The target was an anti-anti-sigma factor from Cellulomonas marina.

Target sequence: MLCGMADSTPVPAAVSTAHGRVEVEPQDDGVVVRLAGDVDLLLAPHVREVVRAVEGARVQEIDVTDVTFVDSAGMALLIQVWVAGGRRRVPLRGAGDQVLELVAMMSLGELFDVWDGPRGGHATA

Starting minibinder sequence: SRILRRLRRVVDELDDEALAYAGTLLLLFEHGSARDPEAYAPDSPAFQEYARRARELVREVRAA

Backbone model:
């Protein structure tokens, strides 16, 4: 018969290039996607492996804390993750200035929530 | 074009299939697909059309 009981079993995956990396980490009922280093054109072709690992799972967050460079090809990878995870809005943990600028410039706020820290810590008054 | 220049920077590190996939994503991004995230779904008509165009770009990059 079948060895698992869940239809959307998360699958671990990791893809790296000379300067960048993406990991898909299984959780109890979903995944966390972690990126580091240069998230650019060299990682984009590996997105099919990431999509396969994410497909059908709930993406609990995308952790971009360790990203040092990102461009439009890298942002397209994030959009592919959003599609694969069921098109639910996804938290971006640790977004730096480059990620924030691209989310704003590309109008991706409906896809990605850029608030990921202590929410009480954002009191401006 | 900017897309060809970006593909040329990685031409020696990617096989044709990977290069075509990268080209597809660059075409989707450059032509305003940020307003339609559904175009990034691999089975969408837009994705498939840009994948066709990207294969032409790969031939051009390899010929140079």
């Amino acid at each position: 018969m079948l060895c698992g009981m869940a239809d959307s079993t998360p699958v671990p995956a990791a893809v790296s290039t000379a300067h960048g990396r993406v990991e898909v980490e299984p959780q109890d009922d979903g995944v966390v996607v972690r990126l580091a280093g240069d998230v650019d054109l060299l990682l984009a072709p590996h997105v099919r492996e990431v999509v396969r690992a994410v497909e059908g799972a709930r993406v609990q967050e995308i952790d971009v804390t360790d990203v040092t460079f990102v461009d439009s090809a890298g942002m397209a990878l994030l959009i592919q993750v959003w599609v694969a995870g069921g098109r639910r809005r996804v938290p971006l943990r640790g977004a730096g200035d480059q990620v924030l600028e691209l989310v704003a410039m590309m109008s991706l706020g409906e896809l990605f929530d850029v608030w990921d820290g202590p929410r009480g810590g954002h009191a401006t008054a | 074009s900017r897309i060809l220049r970006r593909l040329r920077r990685v031409v020696d590190e990617l096989d044709d299939e990977a290069l075509a996939y990268a080209g597809t994503l660059l075409l989707l991004f450059e032509h305003g697909s940020a307003r339609d995230p559904e175009a990034y779904a691999p089975d969408s008509p837009a994705f498939q059309e840009y994948a066709r165009r990207a294969r032409e770009l790969v031939r051009e990059v390899r010929a140079a």

Every structure and outcome here reflects how a computer model saw the interface, and none was measured at the bench.

Let's begin with Y to M at position 21, in the binder's second helix, which was predicted to be neutral. Tyrosine had rested against the target's A44 and R48 and hydrogen-bonded to Q80. Methionine gave up that bond but lay against V47 and R48, which may have compensated. The starting design remained the running best.

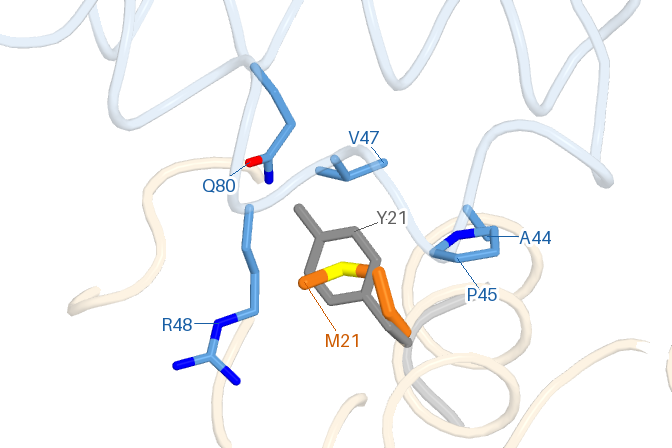
Y to M at position 21, with the old side chain in gray, the new one in orange, and target residues A44, P45, V47, R48 and Q80 in blue. These views use one predicted model apiece and draw its polar contacts as dashes; the description keeps to bonds found in a majority of the models.

Next came A to I at binder position 41, and predicted affinity fell sharply. This loop alanine had only grazed the target's V83 and R87. With isoleucine, the binder could not be placed reliably, so we can only guess that the loop had no room for a branched side chain.

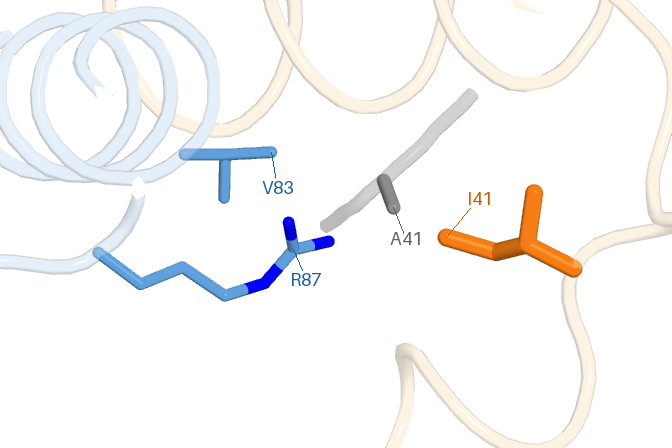
A to I at position 41, overlaid on the earlier pose, near target V83 and R87.

A to G at position 34, also in a loop, left predicted affinity about the same. Alanine had brushed the target's M106 and L108, and glycine still brushed M106. The methyl group apparently contributed little, and the substitution was not kept.

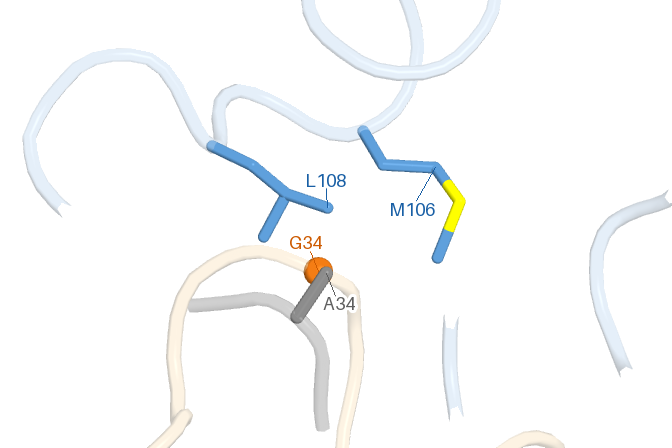
A to G at position 34, beside target M106 and L108.

A to Y at position 22, in the second helix, gave a poorer predicted binder. Where alanine had hardly reached the target's L41, tyrosine pressed against L41, A44 and P45. But look at the binder's first helix: R6 lost its salt bridge to the target's D71, and V10 and E13 came away from L42. The ring seems to have won its contacts by displacing that helix.

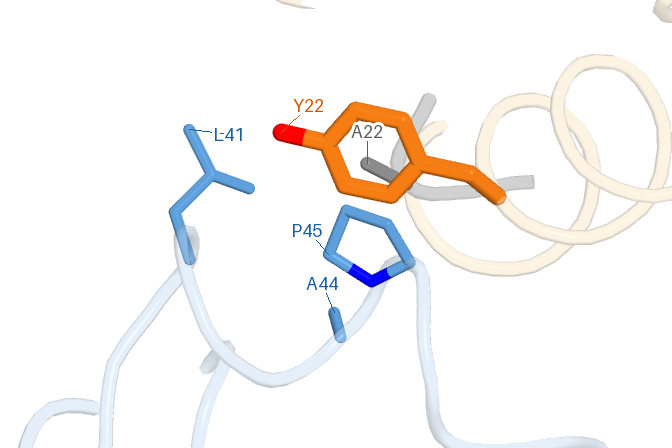
A to Y at position 22, with target L41, A44 and P45.

With E to D at position 17, in the same helix as position 22, predicted affinity rose. Glutamate had lain against the target's R48 and formed a salt bridge with it. Aspartate, equally negative but a carbon shorter, showed only a hydrogen bond to R48 involving the backbone. Those contacts do not account for the gain. This design became the running best.

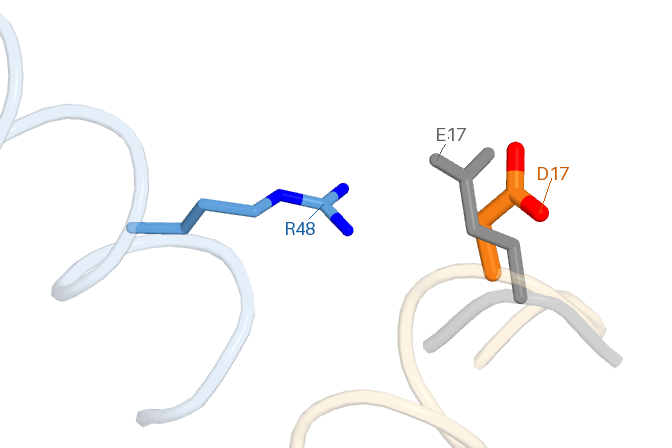
E to D at position 17, next to target R48.

On that background, F to I at position 29 was expected to make a much stronger binder. Phenylalanine, in the second helix, had sat against the target's S72 and M106. Isoleucine kept S72 and exchanged M106 for A76, while the binder's L25 also settled onto A76. A compact hydrophobic side chain probably let the helix fit better against these small target residues. The running best now carried D17 and I29.

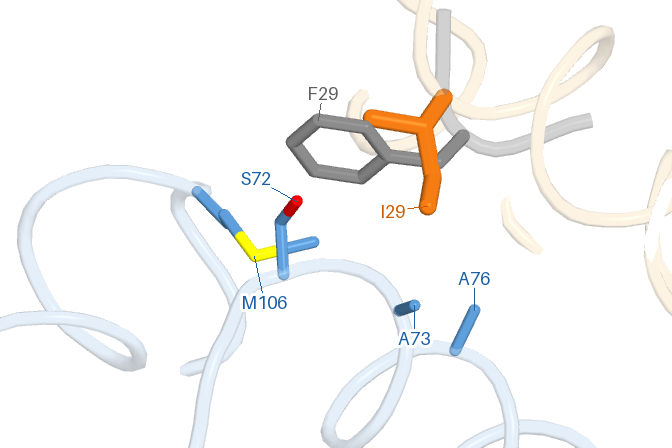
F to I at position 29, among target S72, A73, A76 and M106.

One turn back along the helix, L to F at position 26 was predicted to be strongly deleterious. Both side chains leaned on the target's L41, so the contacts alone leave the drop unexplained. A rigid ring may have fitted poorly in a space that suited leucine.

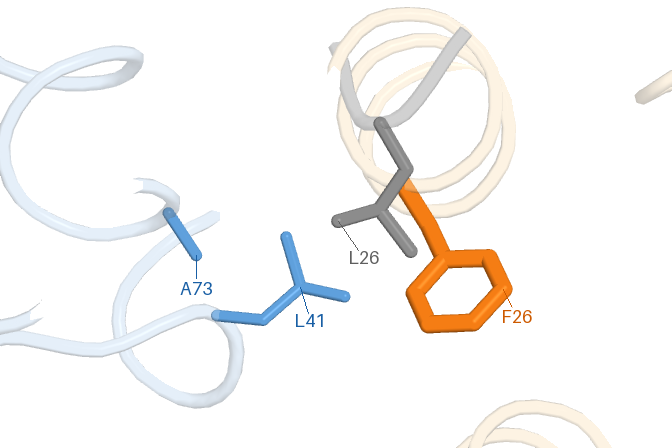
L to F at position 26, by target L41 and A73.

Over in the first helix, R to Q at position 6 lowered predicted affinity. Arginine had formed a salt bridge with the target's D71, whereas the shorter, uncharged glutamine found no lasting partner. Losing the charge pair was the likely cost.

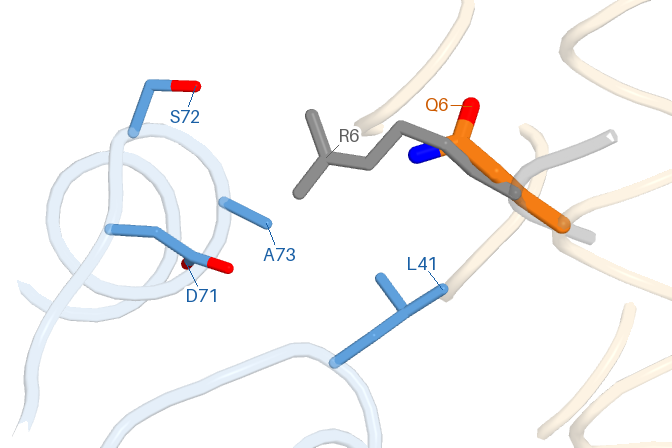
R to Q at position 6, with target L41, D71, S72 and A73.

Reversing a charge, with D to K at position 17, produced a weaker predicted binder. In the running best, aspartate made only faint contact with the target's R48. Lysine brought a positive charge close to that arginine, and repulsion would be a reasonable explanation. Even a lightly engaged residue could matter through its charge.

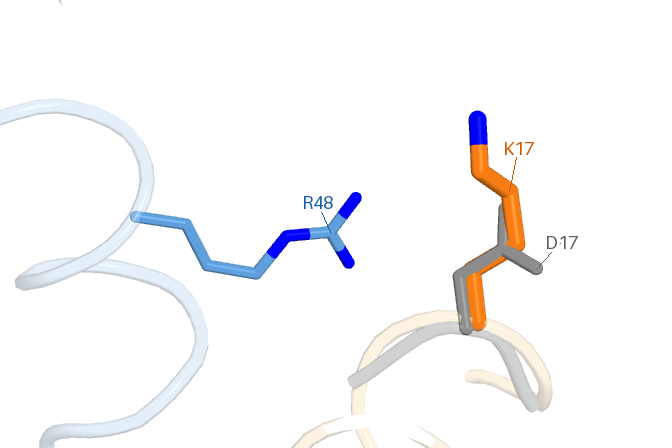
D to K at position 17, facing target R48.

V to I at position 10 caused a steep fall in predicted affinity. Valine, in the first helix, had nestled against the target's L42. Isoleucine added just one carbon, yet no dependable binding pose emerged. That suggested a tight fit, although we had no trustworthy structure in which to see a clash.

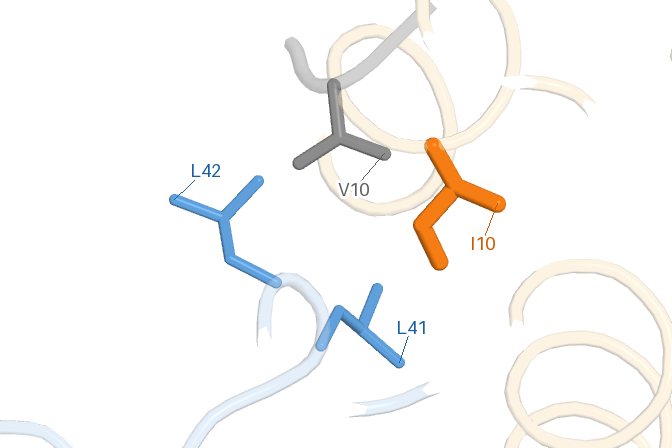
V to I at position 10, superimposed on the earlier pose, with target L41 and L42.

Y to R at position 21 made for a far poorer predicted binder. In the running best, tyrosine lay against the target's A44, R48 and Q80 and hydrogen-bonded to Q80. With arginine, the binder's placement was uncertain. Trading a broad ring for a positive charge near R48 may have been the trouble.

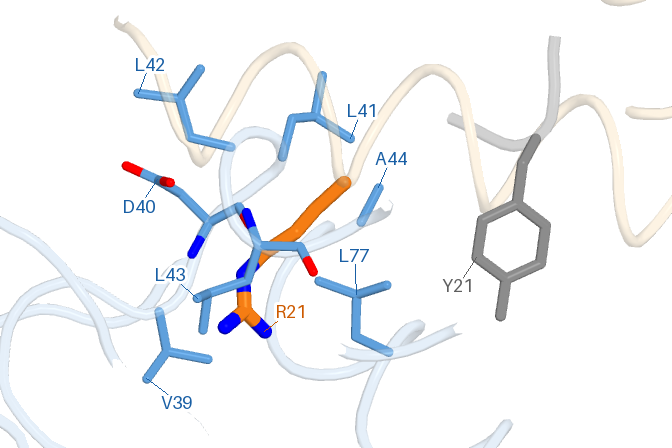
Y to R at position 21, laid onto the earlier pose, with target V39 through A44 and L77.

When we came to I to Y at position 29, predicted affinity dropped a long way. Isoleucine had contacted the target's S72 and A76, while tyrosine contacted S72 and M106, just as the original phenylalanine had. Both rings thus reached M106 at the expense of A76, and both fared much worse than isoleucine. That supported the idea that this site preferred a compact side chain.

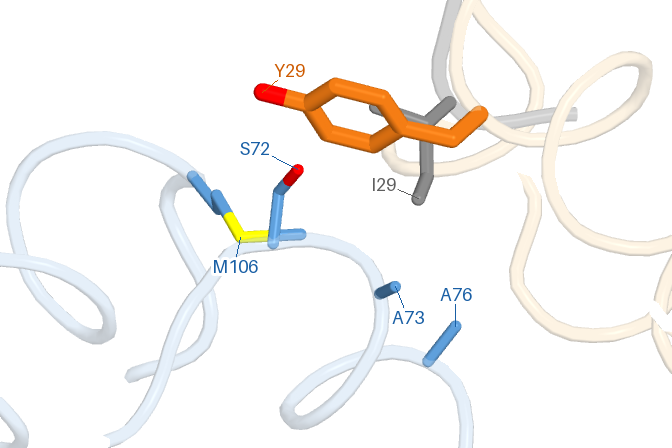
I to Y at position 29, among target S72, A73, A76 and M106.

The design with L to K at position 14 was expected to be a much weaker binder. Leucine, in the loop between the first two helices, had covered the target's P45. The lysine design had no convincing pose. A charged side chain was plausibly a poor partner for proline's nonpolar ring.

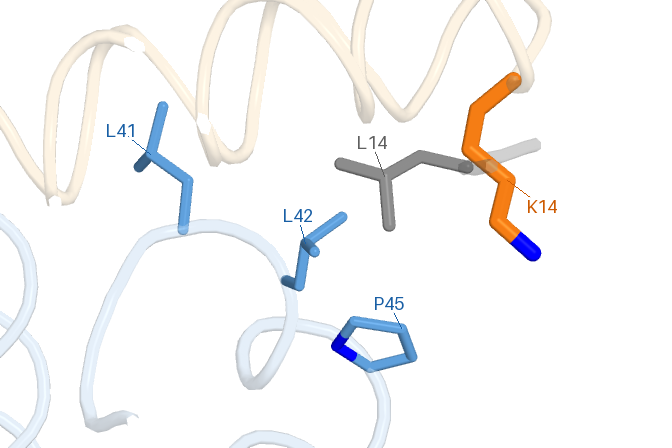
L to K at position 14, placed on the earlier pose, near target L41, L42 and P45.

A to N at position 18, in the second helix, was predicted to be beneficial. Alanine had rested on the target's P45. Asparagine kept that contact and added a hydrogen bond to R48, and the binder's neighboring D17 now formed a salt bridge with the same arginine. The pair appeared to hold R48 together. N18 joined D17 and I29 in the running best.

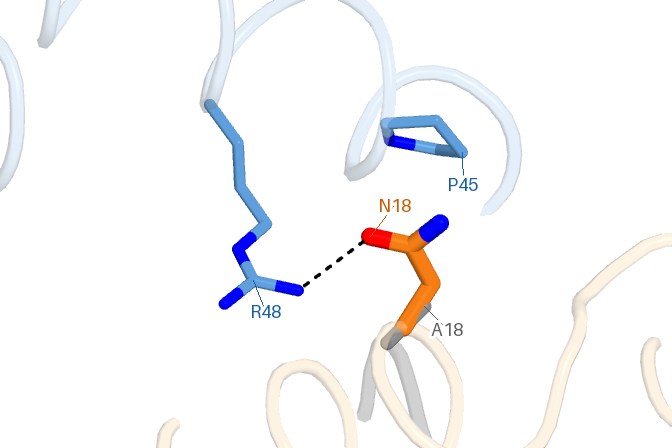
A to N at position 18, with target P45 and R48.

We then met Y to M at position 21 again, and this time predicted affinity fell heavily. Tyrosine's contacts with the target's A44, R48 and Q80, including the hydrogen bond, gave way to contact with V47 alone. The binder's D17 also lost its salt bridge to R48, and its L25 left the target's L77. Remember that this substitution had been predicted to be neutral in the starting design. After the changes at 17, 18 and 29, the interface apparently depended more on tyrosine, though we could not tell which change was responsible.

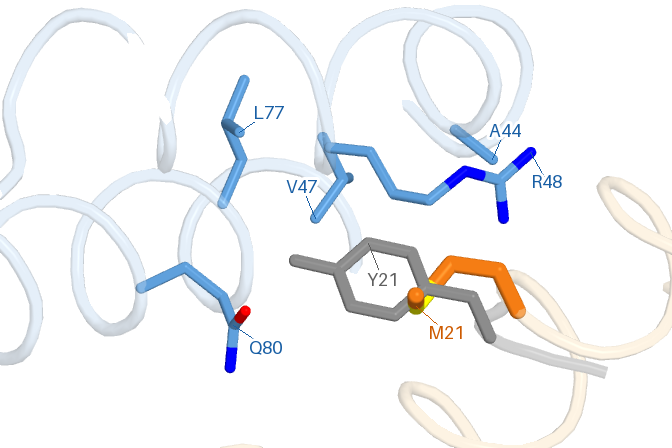
Y to M at position 21, with target A44, V47, R48, L77 and Q80.

N to I at position 18 yielded a poorer predicted binder. Asparagine had touched the target's P45 and hydrogen-bonded to R48. Isoleucine spread across A44, P45 and R48, but its side chain could not form that bond. Since alanine had also done worse than asparagine, the polar interaction seemed to be worth more than extra hydrophobic surface.

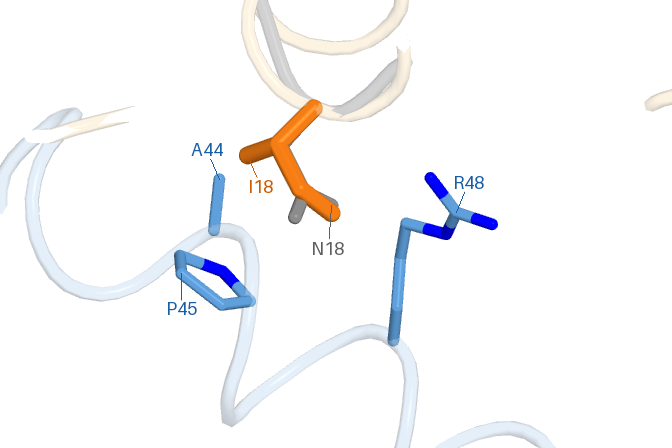
N to I at position 18, against target A44, P45 and R48.

R to Y at position 6 was predicted to be deleterious. In place of arginine's salt bridge to the target's D71, tyrosine hydrogen-bonded to D71 and to the backbone of L41, and lay against L41 and A73. That looked like a richer interface, but tyrosine, like glutamine, lacked the positive charge that this position appeared to need.

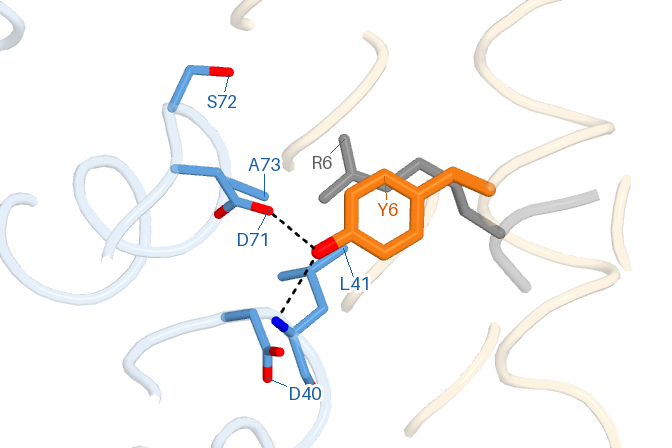
R to Y at position 6, with target D40, L41, D71, S72 and A73.

So the best design overall combined E to D at position 17, A to N at position 18 and F to I at position 29. It had a confidently modelled interface and was expected to be a far stronger binder than the starting design.

Final sequence: SRILRRLRRVVDELDDDNLAYAGTLLLLIEHGSARDPEAYAPDSPAFQEYARRARELVREVRAA

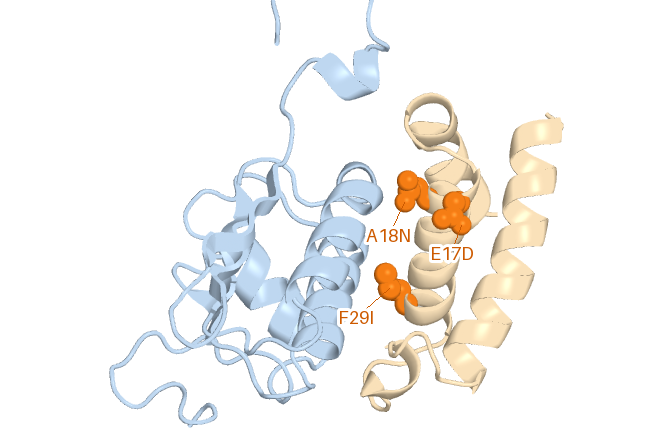
The whole final complex, with the target in pale blue, the binder in pale orange, and the side chains that differ from the start as orange spheres.

What, then, did this target want from a binder? The predictions favored complementary charge and hydrogen bonding at its charged residues: arginine at binder position 6 for the target's D71, and aspartate at 17 with asparagine at 18 for R48. They favored tyrosine at 21, spanning the target's A44, R48 and Q80, especially once the other substitutions were in place.

Elsewhere they favored hydrophobic side chains of modest size: the binder's V10 on the target's L42, L14 on P45, A22 and L26 on L41, and I29 on S72 and A76. The binder's E13 on L42 and L25 on A76, L77 and Q80 also belonged to the interface. So did its loop residues P37 on W82 and L111, E38 paired with R87, and Y40 on A76, I79 and Q80. None of these latter positions was varied, so their preferences remained unknown.

The predictions argued against extra bulk at binder positions 10, 22, 26 and 41, aromatic rings at 29, positive charge at 14, 17 and 21, and giving up the charge at 6. Above all, they favored side chains matched in size and chemistry to their site over those that simply touched more of the target.